Student: A proline sits in a loop at this site on a ubiquitin-like domain-containing protein from Chlamydomonadales.

The target is: MELSTADLESSRQAARSEREREVQQEEGGDVKLVITLPGGEKLNQSFKTGVTVAYVKALVAQQAGLDFGKLRLLLGGKPLIDPLSLADCPGIEPGREVAVEVALV

The starting nanobody is: QVQLQESGGGLVQPGGSLRLSCAASGFTPGPYYDSWVRQAPGEGREWVSSIFNITGETYYADSVKGRFTIARDNVKNTLYLLMDSLKSDDTAVYYCARQAVGATRASWGQGTQVTVSS

How do they meet?

Tutor: Numbering sequentially along each chain, that proline is target Pro83, and binder Tyr33, Trp47, Ser50 and Tyr59 gather around it. The binder's CDR3 loop reaches target residues including Val51, Tyr55 and Phe68. All structures and binding effects here are computed estimates, not measurements.

Student: Which way does affinity move with asparagine in place of binder Tyr33 and threonine in place of Val101?

Tutor: Downward, by prediction. Tyr33 lies against target Ala54, Asp82 and Pro83, hydrogen-bonding to Asp82, while Val101 meets target Phe68. The variant has no reliable pose, so lost hydrophobic contact is only a plausible cause. The starting design remains the parent, our best so far.

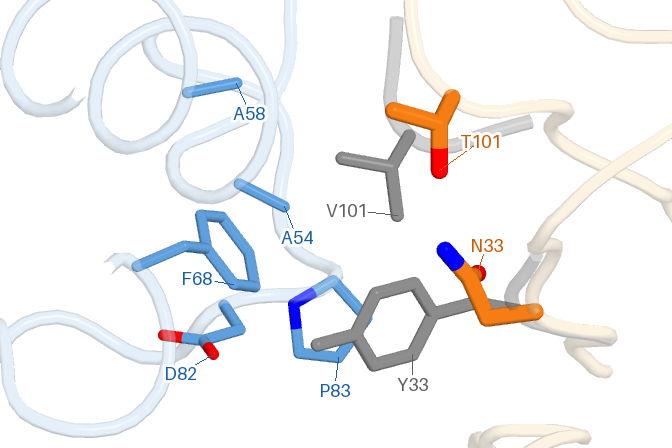
Asparagine and threonine in place of binder Tyr33 and Val101 are overlaid on the parent's pose, with old side chains gray, new ones orange and target residues, including Phe68 and Pro83, blue. Dashes in these pictures mark polar contacts in a single prediction; a bond that most other predictions lack is treated as absent in the text.

Student: With glycine in place of Tyr59 and serine in place of Gly102, is binding tighter or looser?

Tutor: Looser, in the model. Tyr59 covers target Ile81 and Pro83, whereas glycine merely grazes target Arg72. The binder shifts, and its Tyr33 leaves target Ala54 and Pro83 for Phe68, suggesting that ring 59 helps position it.

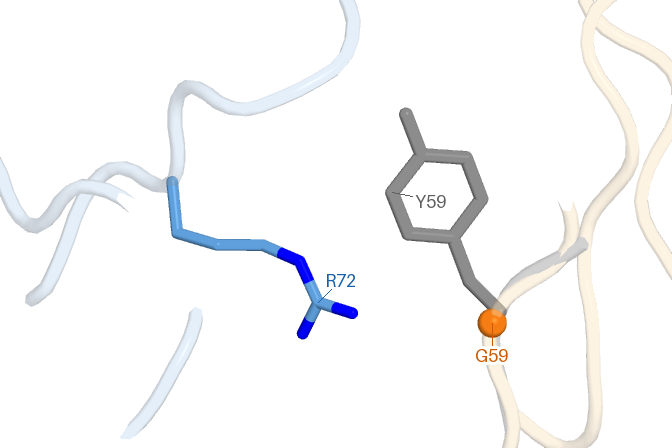
Glycine in place of binder Tyr59 appears with target Arg72 in the new pose.

Student: Do isoleucine in place of Tyr59 and tryptophan in place of Arg105 reduce binding?

Tutor: Yes, predicted binding falls. The binder docks differently, with Ile59 making no lasting contact and Trp105 meeting target Glu18 and Glu26 instead of Val23. Hydrophobic character alone may be insufficient at 59.

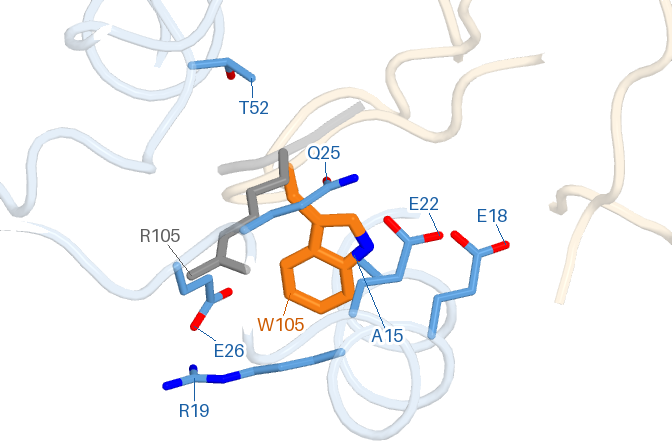
Tryptophan in place of binder Arg105 appears with target Glu18 and Glu26 in the new pose.

Student: Are arginine in place of Tyr59, glutamate in place of Gly102, glycine in place of Ala103 and phenylalanine in place of Arg105 harmful or helpful?

Tutor: Harmful, as modelled. Arg59 trades target Ile81 and Pro83 for a hydrogen bond to Gly69's backbone, but lies against target Arg72, whose like charge may repel it. In the shifted pose, Phe105 meets target Gly50 and binder Tyr33 loses its hydrogen bond.

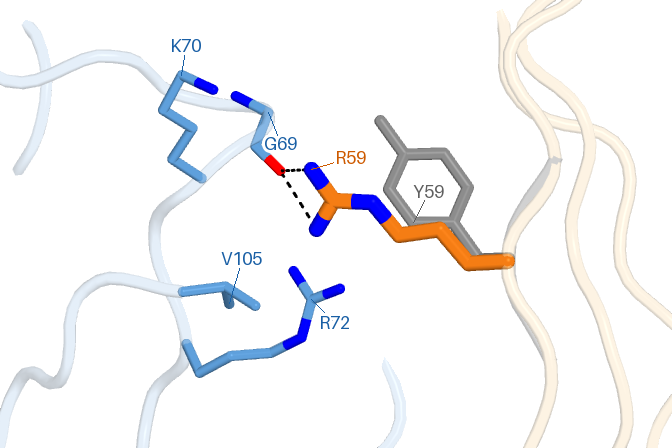
Arginine in place of binder Tyr59 appears with target Gly69 and Arg72 in the new pose.

Student: With tyrosine in place of Gly102 and arginine in place of Ala106, does the binder retain less affinity?

Tutor: No, it is predicted to hold far more, and becomes the parent. Gly102 only brushes target Tyr55, while tyrosine rests on target Ala58. Unlike alanine, Arg106 hydrogen-bonds to target Pro83's backbone and, through its own backbone, to target Glu26. Either the added packing or the bonds could explain the gain.

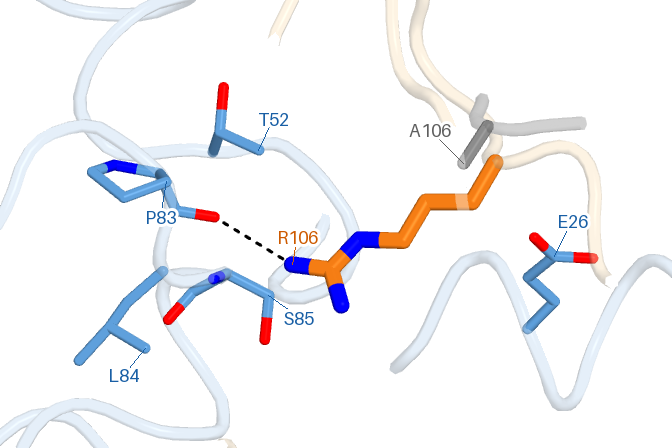
Arginine in place of binder Ala106 appears with target Glu26 and Pro83.

Student: Do valine in place of Ala103 and leucine in place of Arg106 tighten or loosen the modelled complex?

Tutor: They loosen it greatly in the model. Position 103 still just skims target Tyr55, but Leu106 loses arginine's hydrogen bonds and the binder moves, making leucine the likelier cause.

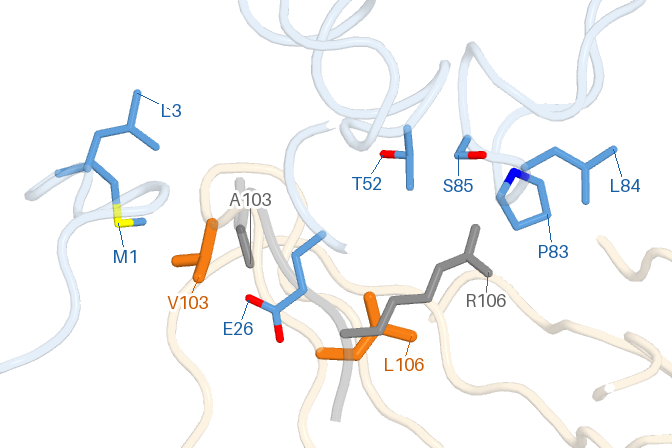
Leucine and valine in place of binder Arg106 and Ala103 appear with target Glu26 and Pro83.

Student: Where does affinity go with arginine in place of Tyr33, glutamine in place of Tyr59, proline in place of Val101 and tryptophan in place of Arg106?

Tutor: Sharply downward, by prediction. This trial replaces partners of target Pro83, Phe68 and Glu26 together. Without a dependable pose, contacts cannot apportion the blame.

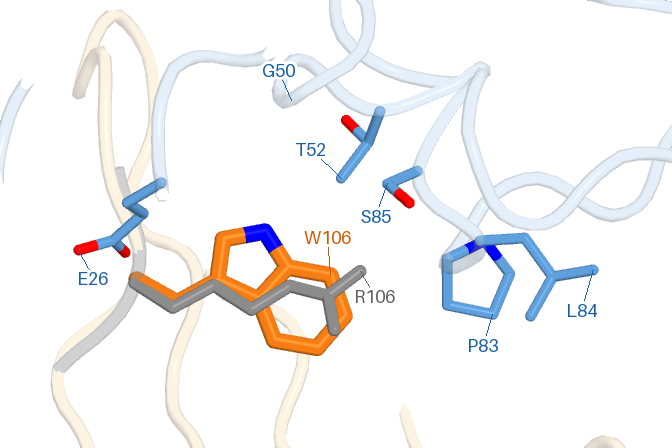
Tryptophan in place of binder Arg106 is overlaid on the parent's pose near target Glu26 and Pro83.

Student: Is binding tighter or looser with phenylalanine in place of Tyr33, aspartate in place of Ile54, lysine in place of Glu57 and serine in place of Ala103?

Tutor: Tighter, as computed, and this becomes the parent. Phe33 keeps the packing against target Ala54, Asp82 and Pro83 without the hydrogen bond, so the hydroxyl seems dispensable. Binder positions 54 and 57 have no stable contact before or after, and 103 still grazes target Tyr55. The contacts leave the gain unexplained.

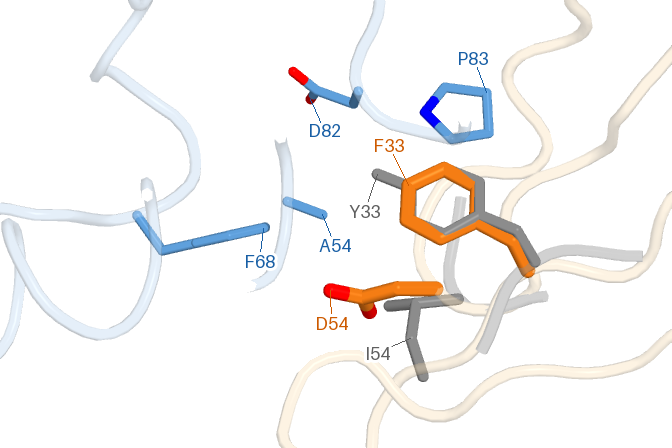
Phenylalanine and aspartate in place of binder Tyr33 and Ile54 appear with target Ala54, Asp82 and Pro83.

Student: Do threonine in place of Ser103 and isoleucine in place of Thr104 reduce binding?

Tutor: Yes, expected binding drops. Position 103 changes little. Thr104 lies against target Val51 and Tyr55, while isoleucine keeps Val51 but exchanges Tyr55 for Glu27, probably a poor partner for a hydrocarbon side chain.

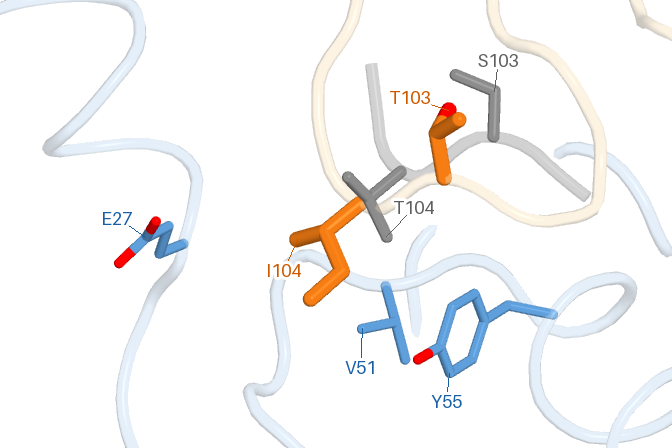
Isoleucine and threonine in place of binder Thr104 and Ser103 appear with target Glu27, Val51 and Tyr55.

Student: Do aspartate in place of Thr28 and lysine in place of Arg106 harm or help?

Tutor: Neither; the prediction is roughly neutral, and the parent stays. In this parent, Arg106 only brushes target Glu26, Pro83 and their neighbours. Lysine forms a salt bridge with Glu26, perhaps offset by the cost of shedding water. Position 28 remains unengaged.

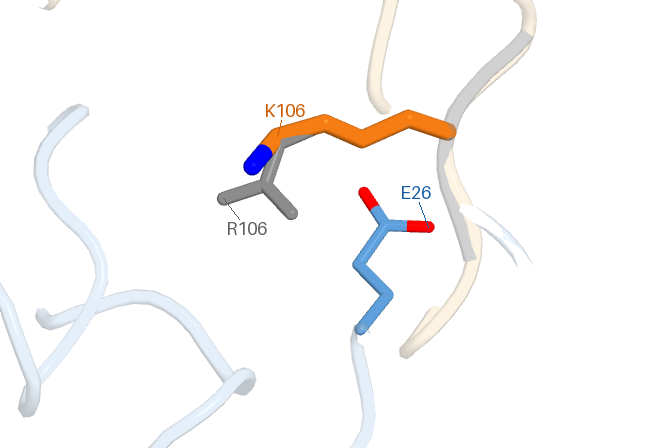
Lysine in place of binder Arg106 appears with target Glu26 in the new pose.

Student: Is less affinity retained with leucine in place of Phe52, isoleucine in place of Ala100, glycine in place of Ser103 and alanine in place of Arg106?

Tutor: Yes, less is predicted. Leu52 keeps target Phe68 and Ala106 meets target Pro83, but the pose shifts, taking binder Phe33 and Ser50 off that proline and Trp47 off target Leu84. Those losses may outweigh the new contacts.

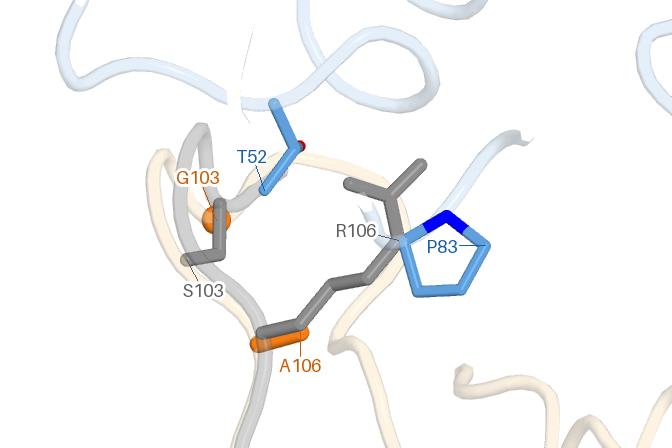
Alanine and glycine in place of binder Arg106 and Ser103 appear with target Thr52 and Pro83 in the new pose.

Student: Do isoleucine in place of Phe33 and histidine in place of Val101 tighten or loosen the complex?

Tutor: The modelled complex is much looser. Ile33 keeps target Pro83 but trades Ala54 and Asp82 for Thr52. Histidine, larger and more polar, loses valine's packing against target Ala54 and Phe68. As the binder shifts, its Phe52 and Tyr102 also lose their partners.

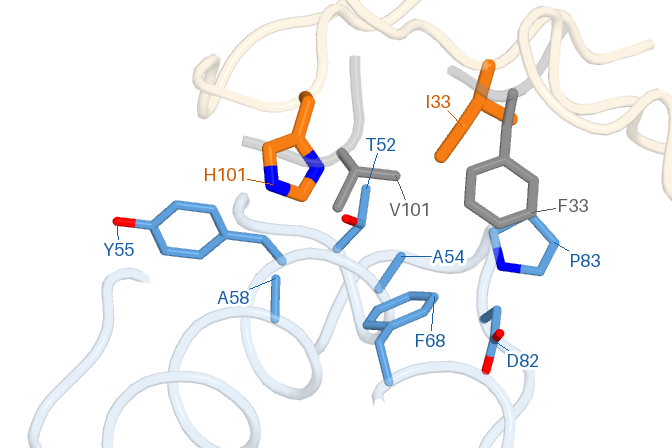
Isoleucine and histidine in place of binder Phe33 and Val101 appear with target Ala54, Phe68 and Pro83.

Student: Which way does affinity move with aspartate in place of Phe33, asparagine in place of Ser50, glutamine in place of Tyr102 and glycine in place of Ser103?

Tutor: Far downward, by prediction, with no trustworthy pose. The rings covering target Pro83 and Ala58 are gone, and aspartate might repel target Asp82.

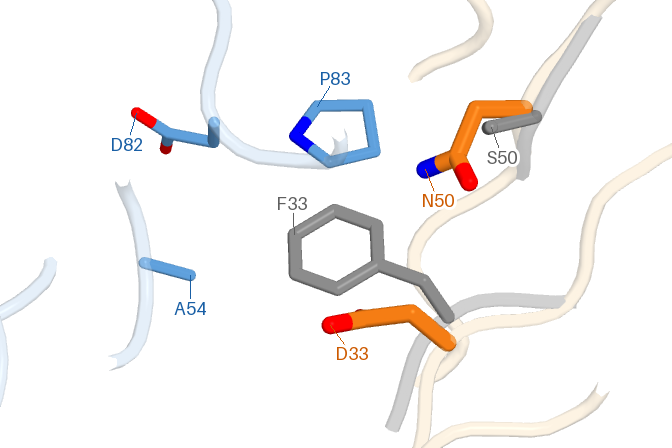
Aspartate and asparagine in place of binder Phe33 and Ser50 are overlaid on the parent's pose near target Asp82 and Pro83.

Student: With methionine in place of Phe33 and glutamate in place of Arg106, is binding tighter or looser?

Tutor: Much looser, as computed. Methionine retains target Pro83 but loses Ala54 and Asp82. The binder shifts, and Glu106 hydrogen-bonds to target Val23 and Gln25, possibly pushed away by the like charge of target Glu26.

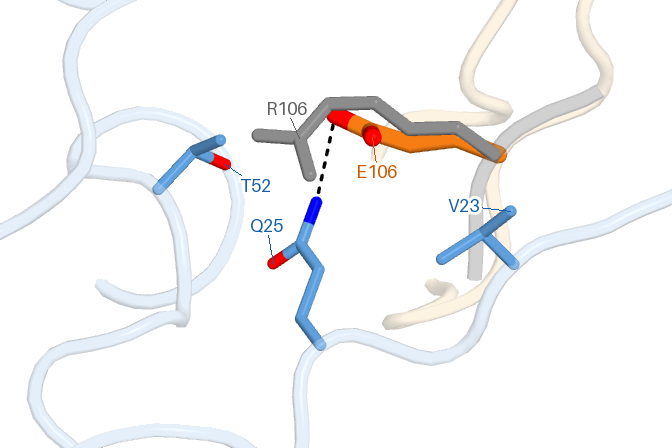
Glutamate in place of binder Arg106 appears with target Val23 and Gln25 in the new pose.

Student: Do leucine in place of Phe33 and lysine in place of Ser50 reduce binding?

Tutor: Yes, predicted binding falls steeply. Both parent residues touch target Pro83, where leucine offers no flat ring and a long, charged lysine may not fit. No credible pose emerges to confirm this.

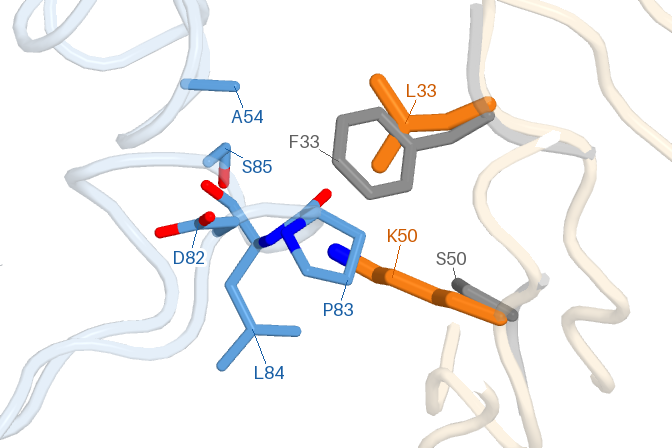
Leucine and lysine in place of binder Phe33 and Ser50 are overlaid on the parent's pose near target Pro83.

Student: Are valine in place of Tyr59 and threonine in place of Arg106 harmful or helpful?

Tutor: Very harmful, in the model. Thr106 touches target Pro83 and hydrogen-bonds to its backbone, but valine, presumably too short, loses target Ile81 and Pro83. The pose moves, breaking binder Trp108's hydrogen bond to target Glu26.

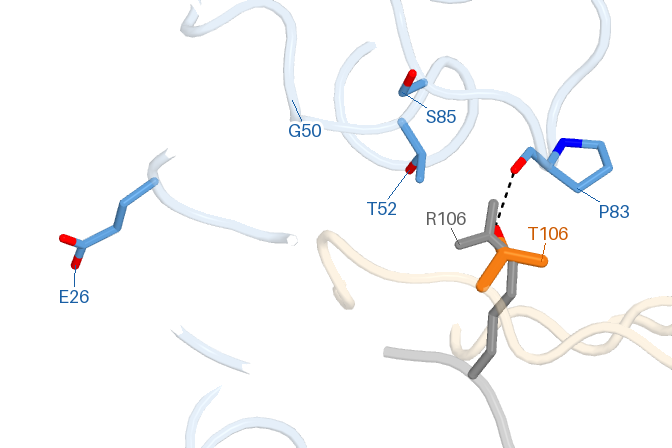
Threonine in place of binder Arg106 appears with target Glu26 and Pro83.

Student: With tyrosine in place of Phe33 and arginine in place of Gln99, does the binder retain less affinity?

Tutor: Yes, it is expected to retain less. Gln99 only skims target Thr52, whereas arginine packs there and hydrogen-bonds to target Ser85 and Gly50's backbone. Tyr33 keeps target Ala54 and Pro83 but loses Asp82. These contacts do not clearly explain the decline.

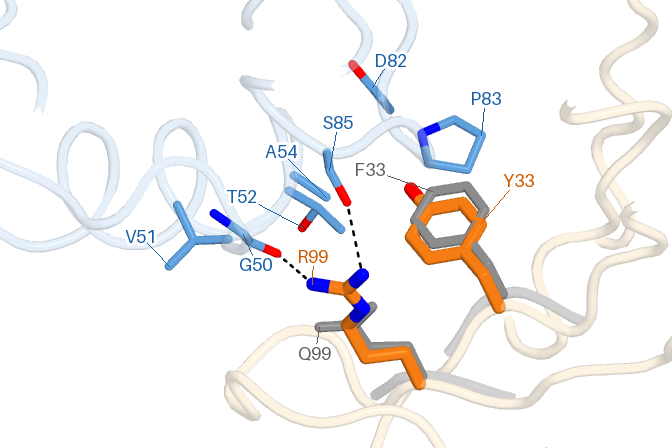
Tyrosine and arginine in place of binder Phe33 and Gln99 appear with target Gly50, Thr52, Pro83 and Ser85.

Student: Which design is best overall?

Tutor: The one carrying Tyr102 and Arg106 together with Phe33, Asp54, Lys57 and Ser103. It has a confidently modelled interface and is predicted to bind far better than the start.

Its sequence is: QVQLQESGGGLVQPGGSLRLSCAASGFTPGPYFDSWVRQAPGEGREWVSSIFNDTGKTYYADSVKGRFTIARDNVKNTLYLLMDSLKSDDTAVYYCARQAVYSTRRSWGQGTQVTVSS

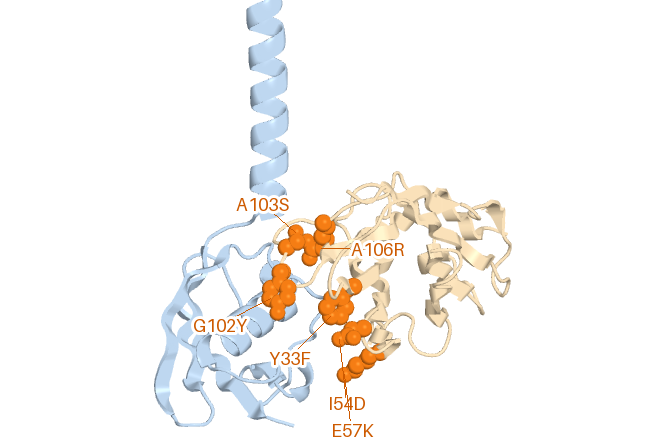
The final complex shows the target pale blue, the binder pale orange and side chains differing from the start as orange spheres.

Student: What does this target want from a binder?

Tutor: The predictions favor aromatic rings around target Pro83, with binder Phe33 also covering target Ala54 and Asp82, and Tyr59 reaching target Ile81. Small Ser50 sits against the proline, and Trp47 meets target Leu84. They also favor compact, nonpolar Val101 beside Phe52 on target Phe68, Tyr102 on target Ala58, and Thr104 on target Val51 and Tyr55. Near target Glu26, which binder Trp108 hydrogen-bonds to, arginine or lysine suits position 106.

Replacements come in groups, so individual preferences are inferences. Still, the predictions argue against removing the binder's rings at 33 or 59, enlarging its Ser50, making 101 polar or dropping the positive charge at 106. They favor preserving the packing around the proline over simply adding hydrogen bonds.